Designing a minibinder against Enterococcus PrgE

This site on PrgE poses a mixed chemical problem. Its strands present phenylalanine, methionine, leucine and tyrosine side chains among lysines, glutamates and small polar residues. A helical binder has to cover the nonpolar surface while leaving the polar groups with either partners or access to water.

The target sequence is: MRYKKPERNREEKIPFTPGIHEAVIEKVVMQRSKKGADMFMIFVAGSNEESSLSFLTFGNDFTEESLGYILSSIEDNGCEIPDIDFDYNEQTANFMTGKEVYIKIKEGEYNGEIQYSVESFLSQEEYDTILDQEDVE

The starting binder, 68 residues long, is: QLILEKYKGNPSFSEKVFMSLEILDILENDPDLSEEERKEYEELLDKVTYSAEDAAEAIFGPGYSDNR

In silico complex, binder last:
């Protein structure tokens, strides 16, 4: 018999609700995309057991901009951005892990059901602008 | 495997995220994992990850993973 760790319900995870959230990057995993691109799997956690995943692929025209948005969200949450080589490497993944960010969750449809996933990482300015709009009925 | 049974049950995007975290926890924290068991979990993680990419593309449209 191969041992499998029993499933535990002690810390049950839930999806984020749509809209903006404060979150923490709980884990960054170095993986390859379906198309073979270098990829970070960026897991984000909310304060109420929310969890979701954002993908960042490297080696394309959007990589620098996408990584920059994540880093700027980290910086806006009070973390100085070190002078290191931000790229597909363990140093970048380790830096990002544990960092506070602002995220936007989008409603979509998958297999006939409504699903919620990370649309983008936000600056403080973007977060505050959207928050002000949500407070206006 | 329990995780594999959940995967075959056509899990939501969120369930795939939760499954990925479970697999990663096993890979990181099970001191008794054999080399063969490790490879099996890594292969399962790849399958769940590819499935999560498919779900994200369905939600946000083609090219989602390429535009991040």
């Amino acid at each position: 018999m191969r041992y499998k760790k029993p499933e535990r319900n002690r810390e049950e995870k839930i999806p984020f609700t749509p809209g903006i959230h404060e979150a923490v990057i709980e884990k960054v995993v170095m993986q390859r995309s379906k198309k073979g691109a270098d990829m970070f799997m960026i897991f984000v956690a909310g304060s109420n057991e929310e969890s979701s995943l954002s993908f960042l692929t490297f080696g394309n025209d959007f990589t620098e901009e996408s990584l920059g948005y994540i880093l700027s969200s980290i910086e806006d949450n009070g973390c100085e951005i070190p002078d290191i080589d931000f790229d597909y490497n363990e140093q970048t993944a380790n830096f990002m892990t544990g960092k506070e960010v602002y995220i936007k969750i989008k409603e979509g449809e998958y297999n006939g059901e409504i699903q919620y996933s990370v649309e983008s990482f936000l600056s403080q300015e973007e977060y505050d602008t959207i928050l002000d709009q949500e407070d206006v009925e | 495997q329990l995780i594999l049974e959940k995967y075959k049950g056509n899990p939501s995007f969120s369930e795939k995220v939760f499954m990925s975290l479970e697999i990663l926890d096993i890979l990181e924290n099970d001191p008794d994992l054999s080399e063969e068991e490790r490879k099996e979990y890594e292969e399962l993680l790849d399958k769940v990850t590819y499935s999560a990419e498919d779900a994200a593309e369905a939600i946000f449209g083609p090219g989602y993973s390429d535009n991040r």

All structures here are computed rather than measured, as is every verdict on whether a replacement strengthens binding, weakens it or leaves it alone. Each mutant is made from, and compared with, the best binder so far, called the reference. Replaced residues always belong to the binder.

1. Q: Q1, at the binder's N-terminus, has no lasting contact with the target. What does Q1->W do? A: Predicted affinity is about the same, so the starting design remains the reference. W1 finds no steady partner either, which probably explains why its large ring adds nothing. Binder N67 picks up hydrogen bonds to target T57, without evident benefit.

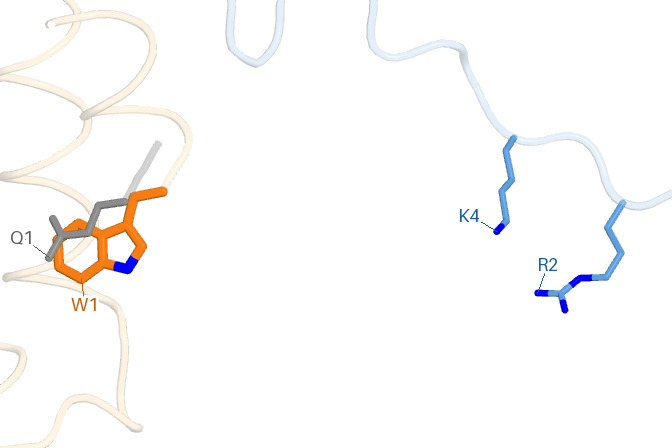
Q1->W is shown with target R2 and K4, with the old side chain gray, the new one orange and target residues blue. Throughout, dashed lines are the polar contacts of just the one model drawn; the discussion ignores those that don't recur across predictions.

2. Q: In helix 2, S20 rests against target F43, while D25 has no regular target partner. How does S20->N/D25->V fare? A: It is a far poorer predicted binder and is dropped. The mutant cannot be placed reliably on the target, so its contacts are unknown. Asparagine may crowd the F43 ring, or valine may unsettle the helix, but the two effects cannot be separated.

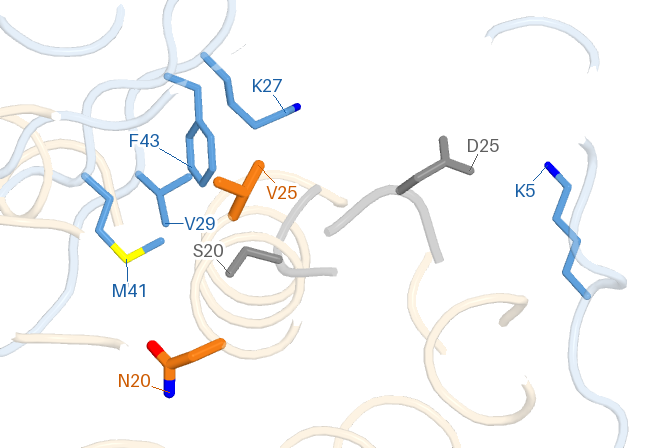
S20->N/D25->V is laid onto the reference pose, with target K27, V29, M41 and F43.

3. Q: D66, in the binder's C-terminal loop, forms a salt bridge with target K35. What follows when D66->N removes the charge? A: Predicted binding is essentially unchanged, and the reference stands. N66 lies against target F62 instead, and binder Y64 loses its hydrogen bond to the backbone of target V118. The salt bridge seems dispensable, or else the new packing offsets its loss.

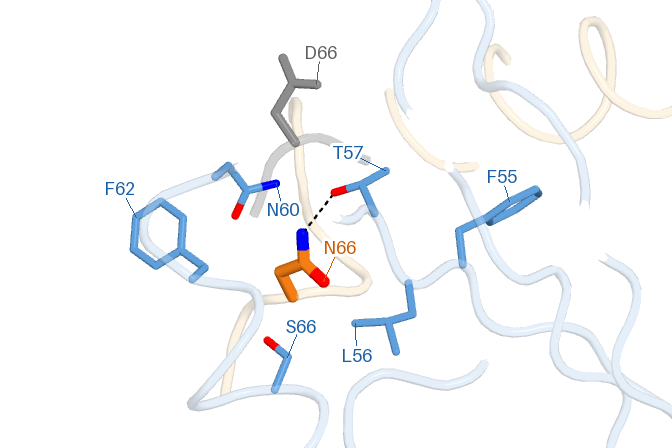
D66->N is shown with target T57, F62 and S66, the old binder laid onto the new pose.

4. Q: E53 in helix 3 touches target S33, K34, M39 and F55, and hydrogen-bonds to the K34 backbone. What is the effect of E53->T? A: There is no clear predicted gain or loss, so E53 stays. Threonine keeps only the F55 contact, while the backbone of binder D66 gains a hydrogen bond to target T57. Glutamate's charge and reach apparently matter less than its contacts suggest.

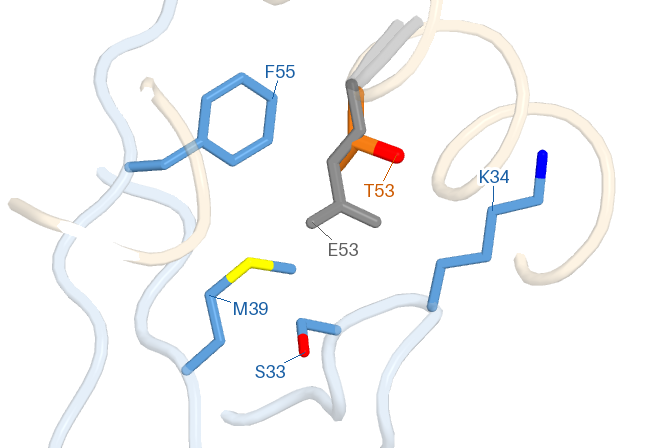
E53->T is shown with target S33, K34, M39 and F55.

5. Q: D66->V puts a nonpolar side chain in place of the loop aspartate that pairs with target K35. How does this compare? A: Predicted affinity holds level, and the replacement is not kept. V66 only grazes target L56 and S66, and binder E57 takes over the salt bridge to K35. As with asparagine, the result suggests that position 66 needs no charge.

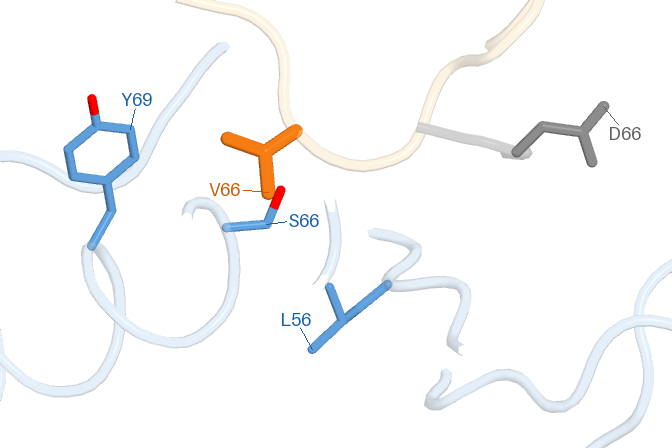
D66->V is shown with target L56, S66 and Y69, the old binder laid onto the new pose.

6. Q: T49 in helix 3 sits against target M41. What happens with T49->D? A: The predicted loss is large, and T49 is retained. No dependable bound arrangement emerges. A likely reason is that aspartate removes threonine's methyl group and brings a charge up to methionine, where shedding water is costly.

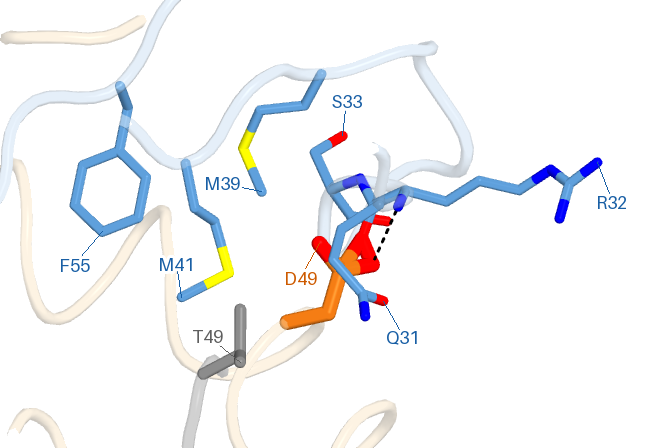
T49->D is shown with target Q31, M39, M41 and F55.

7. Q: L21 in helix 2 contacts target K13, E26 and F43, and the backbone of loop residue S65 hydrogen-bonds to target T57. What does L21->W/S65->Y yield? A: Predicted affinity is lower, so neither replacement goes forward. W21 keeps leucine's partners and adds target K27 and a hydrogen bond to target S51. Y65 keeps the backbone bond and leans on target F55 and T57, while binder Y64 shifts its hydrogen bond from target V118 to E119. These added contacts do not explain the loss, and either bulky ring could be responsible.

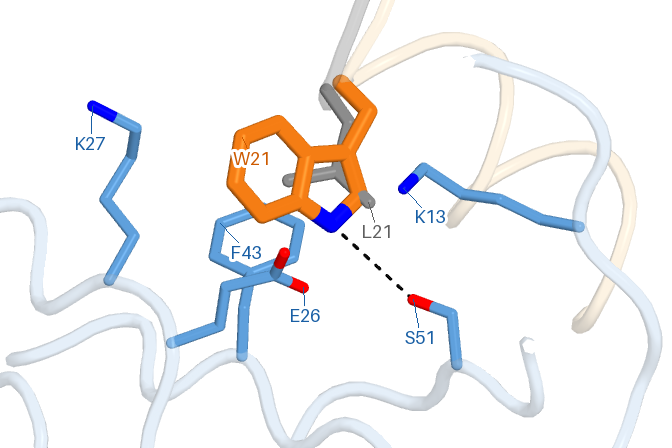
L21->W is shown with target K13, E26, K27, F43 and S51.

8. Q: I59 in helix 3 lies against target G108 and Q115. What comes of the smaller, more polar I59->T? A: It is a comparable predicted binder, and the reference is unchanged. T59 still touches G108 and now hydrogen-bonds to Q115, while binder N67 engages target T57 and N60. This partly polar stretch of strand seems to accept a hydroxyl group.

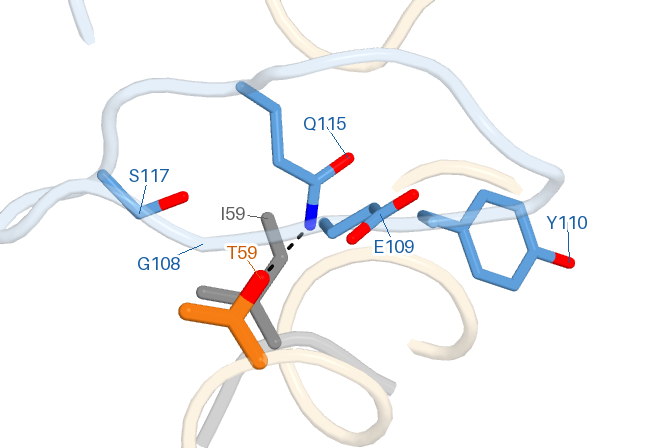
I59->T is shown with target G108, Y110, Q115 and S117.

9. Q: I59->V shortens the same side chain beside target G108 and Q115 but keeps it nonpolar. Does that matter? A: Predicted affinity hardly moves, and I59 stays. V59 touches only G108. Together with threonine, it suggests that a compact, branched residue suffices here, with or without contact to Q115.

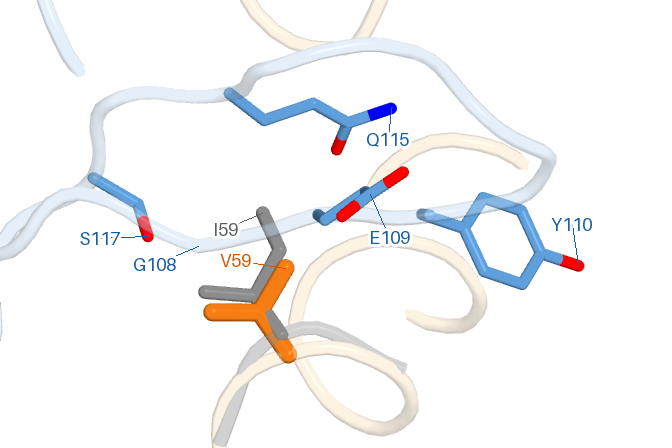
I59->V is shown with target G108, Y110, Q115 and S117.

10. Q: Loop residue S65 meets the target only through a hydrogen bond from its backbone to target T57. What does S65->D do? A: Predicted affinity is higher, and this mutant becomes the reference. D65 preserves that bond and settles against target K35 in a salt bridge, a plausible source of the gain. Binder N67 also bonds to T57, and binder Y64 releases target V118, but each of those shifts has appeared in a neutral mutant.

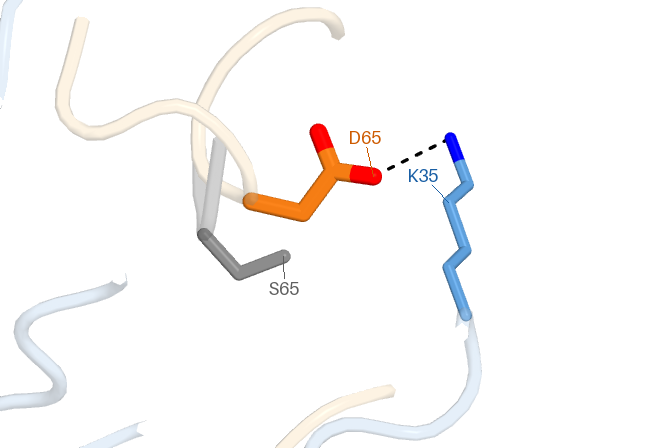
S65->D is shown with target K35.

11. Q: In the reference, F13 of helix 2 rests on target Q115 and S117. How does F13->T fare? A: It is a poorer predicted binder and is set aside. T13 touches and hydrogen-bonds to Q115 but does not reach S117. Binder N67 loses its hydrogen bonds to target T57, and binder D54 its packing against target K34. A small polar group probably cannot replace the ring's broad coverage of the strand.

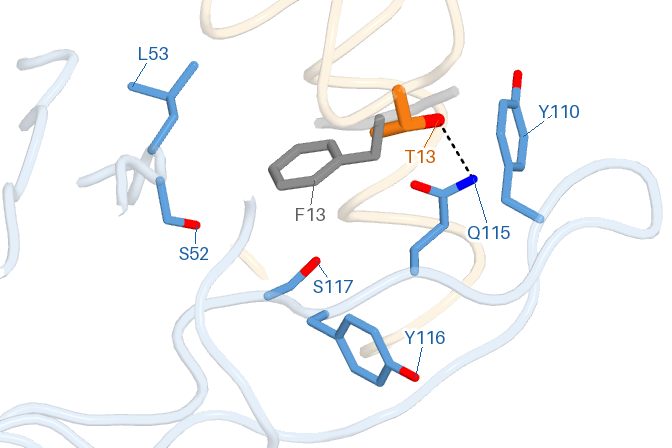
F13->T is shown with target L53, Y110, Q115 and S117.

12. Q: F60 in helix 3 contacts target K106, S117, V118 and E119. What is the effect of F60->V? A: The predicted gain is large, and V60 joins D65 in the reference. Valine touches only S117 and E119. Elsewhere, binder F13 trades packing on target Q115 for target L53, binder K16 settles against target Y110, and binder E57 pairs with target K34, while some packing on target P15 and K34 is lost. Phenylalanine may be too bulky for this largely polar spot, so that trimming it lets both helices seat better.

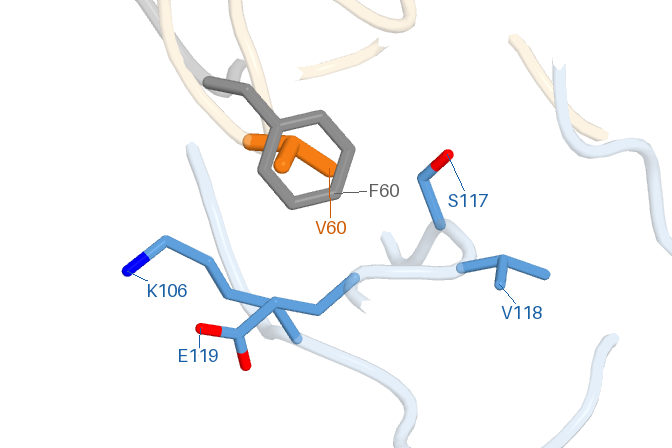
F60->V is shown with target K106, S117, V118 and E119.

13. Q: L2 in helix 1 makes no persistent target contact. What does L2->I change? A: Predicted binding stays much as it is, and L2 remains. Isoleucine also stays off the interface, so exchanging these isomers presumably alters little that the target encounters.

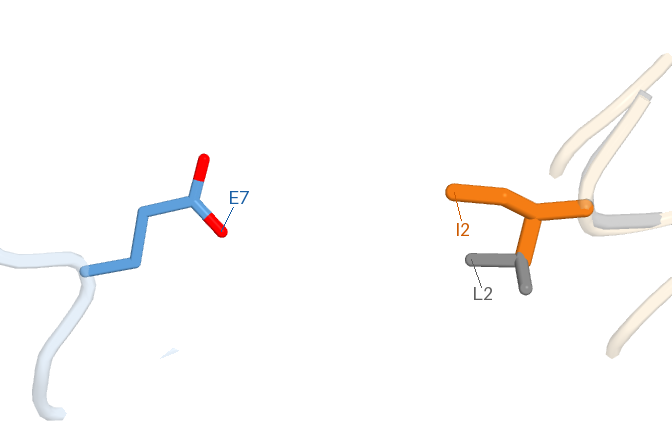
L2->I is shown with target E7.

14. Q: A55 in helix 3 sets its methyl group against target Y110. What results from A55->Q? A: Predicted affinity is far lower, and alanine is kept. Q55 still touches Y110, but binder K16 loses both its packing and its hydrogen bond there, and binder N10 loses its bond to target N111. Binder D54 regains packing on target K34. The longer side chain likely pushes the segment bearing Y110 and N111 away from its other partners.

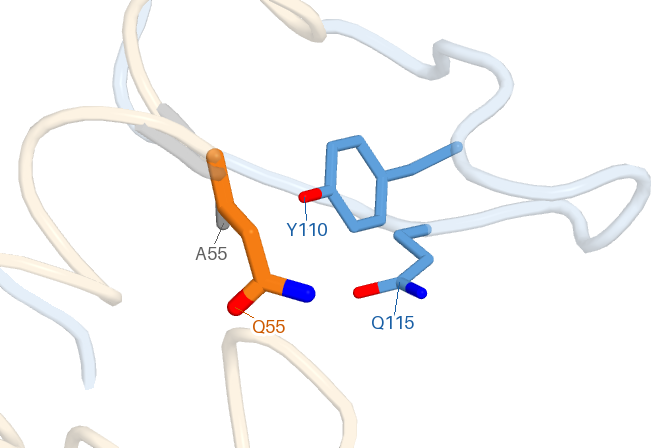
A55->Q is shown with target Y110 and Q115.

15. Q: K16 in helix 2 touches and hydrogen-bonds to target Y110. Loop residue D66 now lies against target F62, its backbone bonded to target S66. How does K16->L/D66->N compare? A: It is a better predicted binder, and both replacements enter the reference. L16 has no stable target contact. N66 meets target L56 and S66 and hydrogen-bonds to both the backbone and side chain of target T57, while binder D65 gives up a bond to T57 and contact with target F55. The amide may suit T57, and leucine may stabilize its helix. Neither can take the credit alone, especially as D66->N is neutral in the starting design.

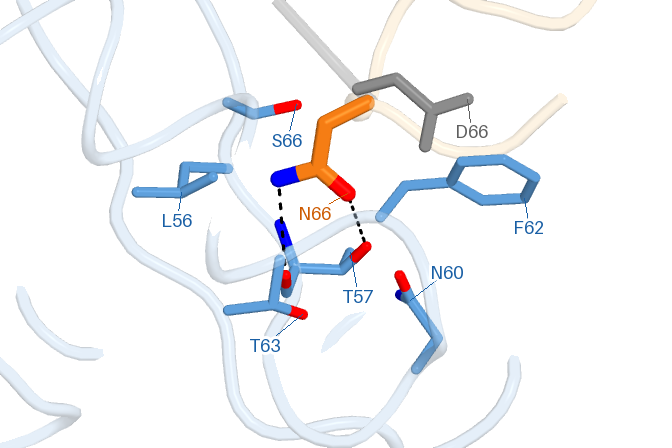
D66->N is shown with target L56, T57, F62 and S66.

16. Q: I59 in helix 3 now contacts target G108, Y110, Q115, Y116 and S117. What happens with I59->W? A: A large predicted loss follows, so isoleucine stays. W59 reaches target K106, bonding to it through the binder backbone, but leaves Y110 and Y116. Binder V60 loses target S117 and E119, and binder N10 loses target N111. Since threonine and valine are tolerated in the starting design, excess bulk is the likely trouble.

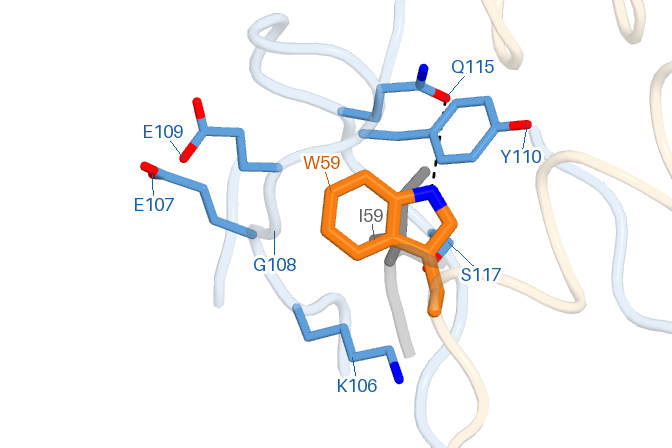
I59->W is shown with target K106, G108, Y110, Q115 and S117.

17. Q: E53 in helix 3 still touches target S33, K34, M39 and F55 and bonds to the K34 backbone. What does the uncharged E53->M do? A: Predicted affinity is similar, and the reference holds. M53 keeps all these partners except K34, while binder A56, A58 and V60 lose contact with target F55, Y110 and S117, respectively. Any benefit from a more nonpolar side chain may be offset by looser packing along the helix.

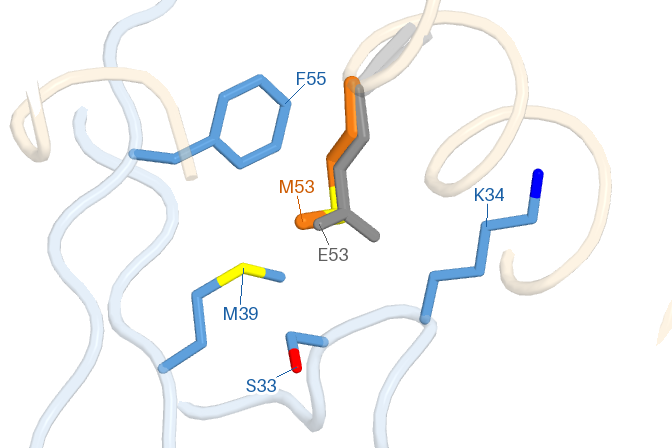
E53->M is shown with target S33, K34, M39 and F55.

18. Q: E53->F puts a ring where glutamate meets target S33, K34, M39 and F55. How does it fare? A: It is an equivalent predicted binder and is not adopted. F53 touches M39 and F55, and binder A52 and Y64 also engage F55, but binder A58, V60 and D65 each give up an interaction. Glutamate, threonine, methionine and phenylalanine all reach F55, which may be all this position requires.

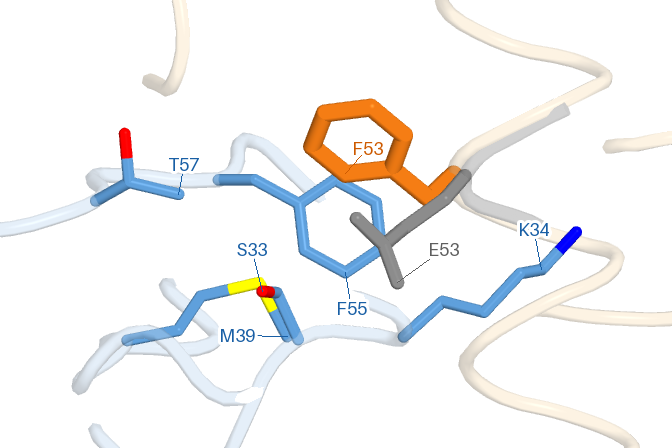
E53->F is shown with target S33, K34, M39, F55 and T57.

The best design overall is mutant 15, which carries K16->L/F60->V/S65->D/D66->N. It is a far better predicted binder than the start, and its interface is modelled with confidence.

Its sequence is: QLILEKYKGNPSFSELVFMSLEILDILENDPDLSEEERKEYEELLDKVTYSAEDAAEAIVGPGYDNNR

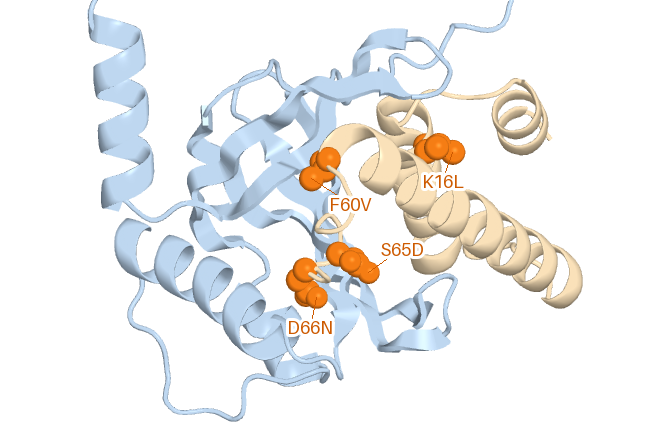
The whole final complex is shown with the target pale blue, the binder pale orange and the side chains that differ from the start as orange spheres.

The predictions favor a nonpolar face on binder helix 2, where F13, V17, F18, L21 and L24 cover the surface around target I14, V29, F43 and L53. Position 13 does better with its aromatic ring than with threonine. On helix 3 they favor compact side chains: uncharged T49 against target M41, tiny A55 against target Y110, a modest branched residue at 59 over target G108, and valine rather than phenylalanine at 60, beside target S117 and E119. Binder position 53 accepts varied chemistry near target F55.

Around this core, the favored design pairs binder E28 with target K27, and binder D54 and E57 with target K34. Its loop residues D65 and N66 hydrogen-bond to target T57, although the salt bridge first seen from D65 to target K35 does not persist. The predictions argue against aspartate at binder position 49, added bulk at 55 or 59, and the combinations S20->N/D25->V and L21->W/S65->Y. On this target, a side chain that lets its neighbors settle appears to be worth more than one that makes extra contacts of its own.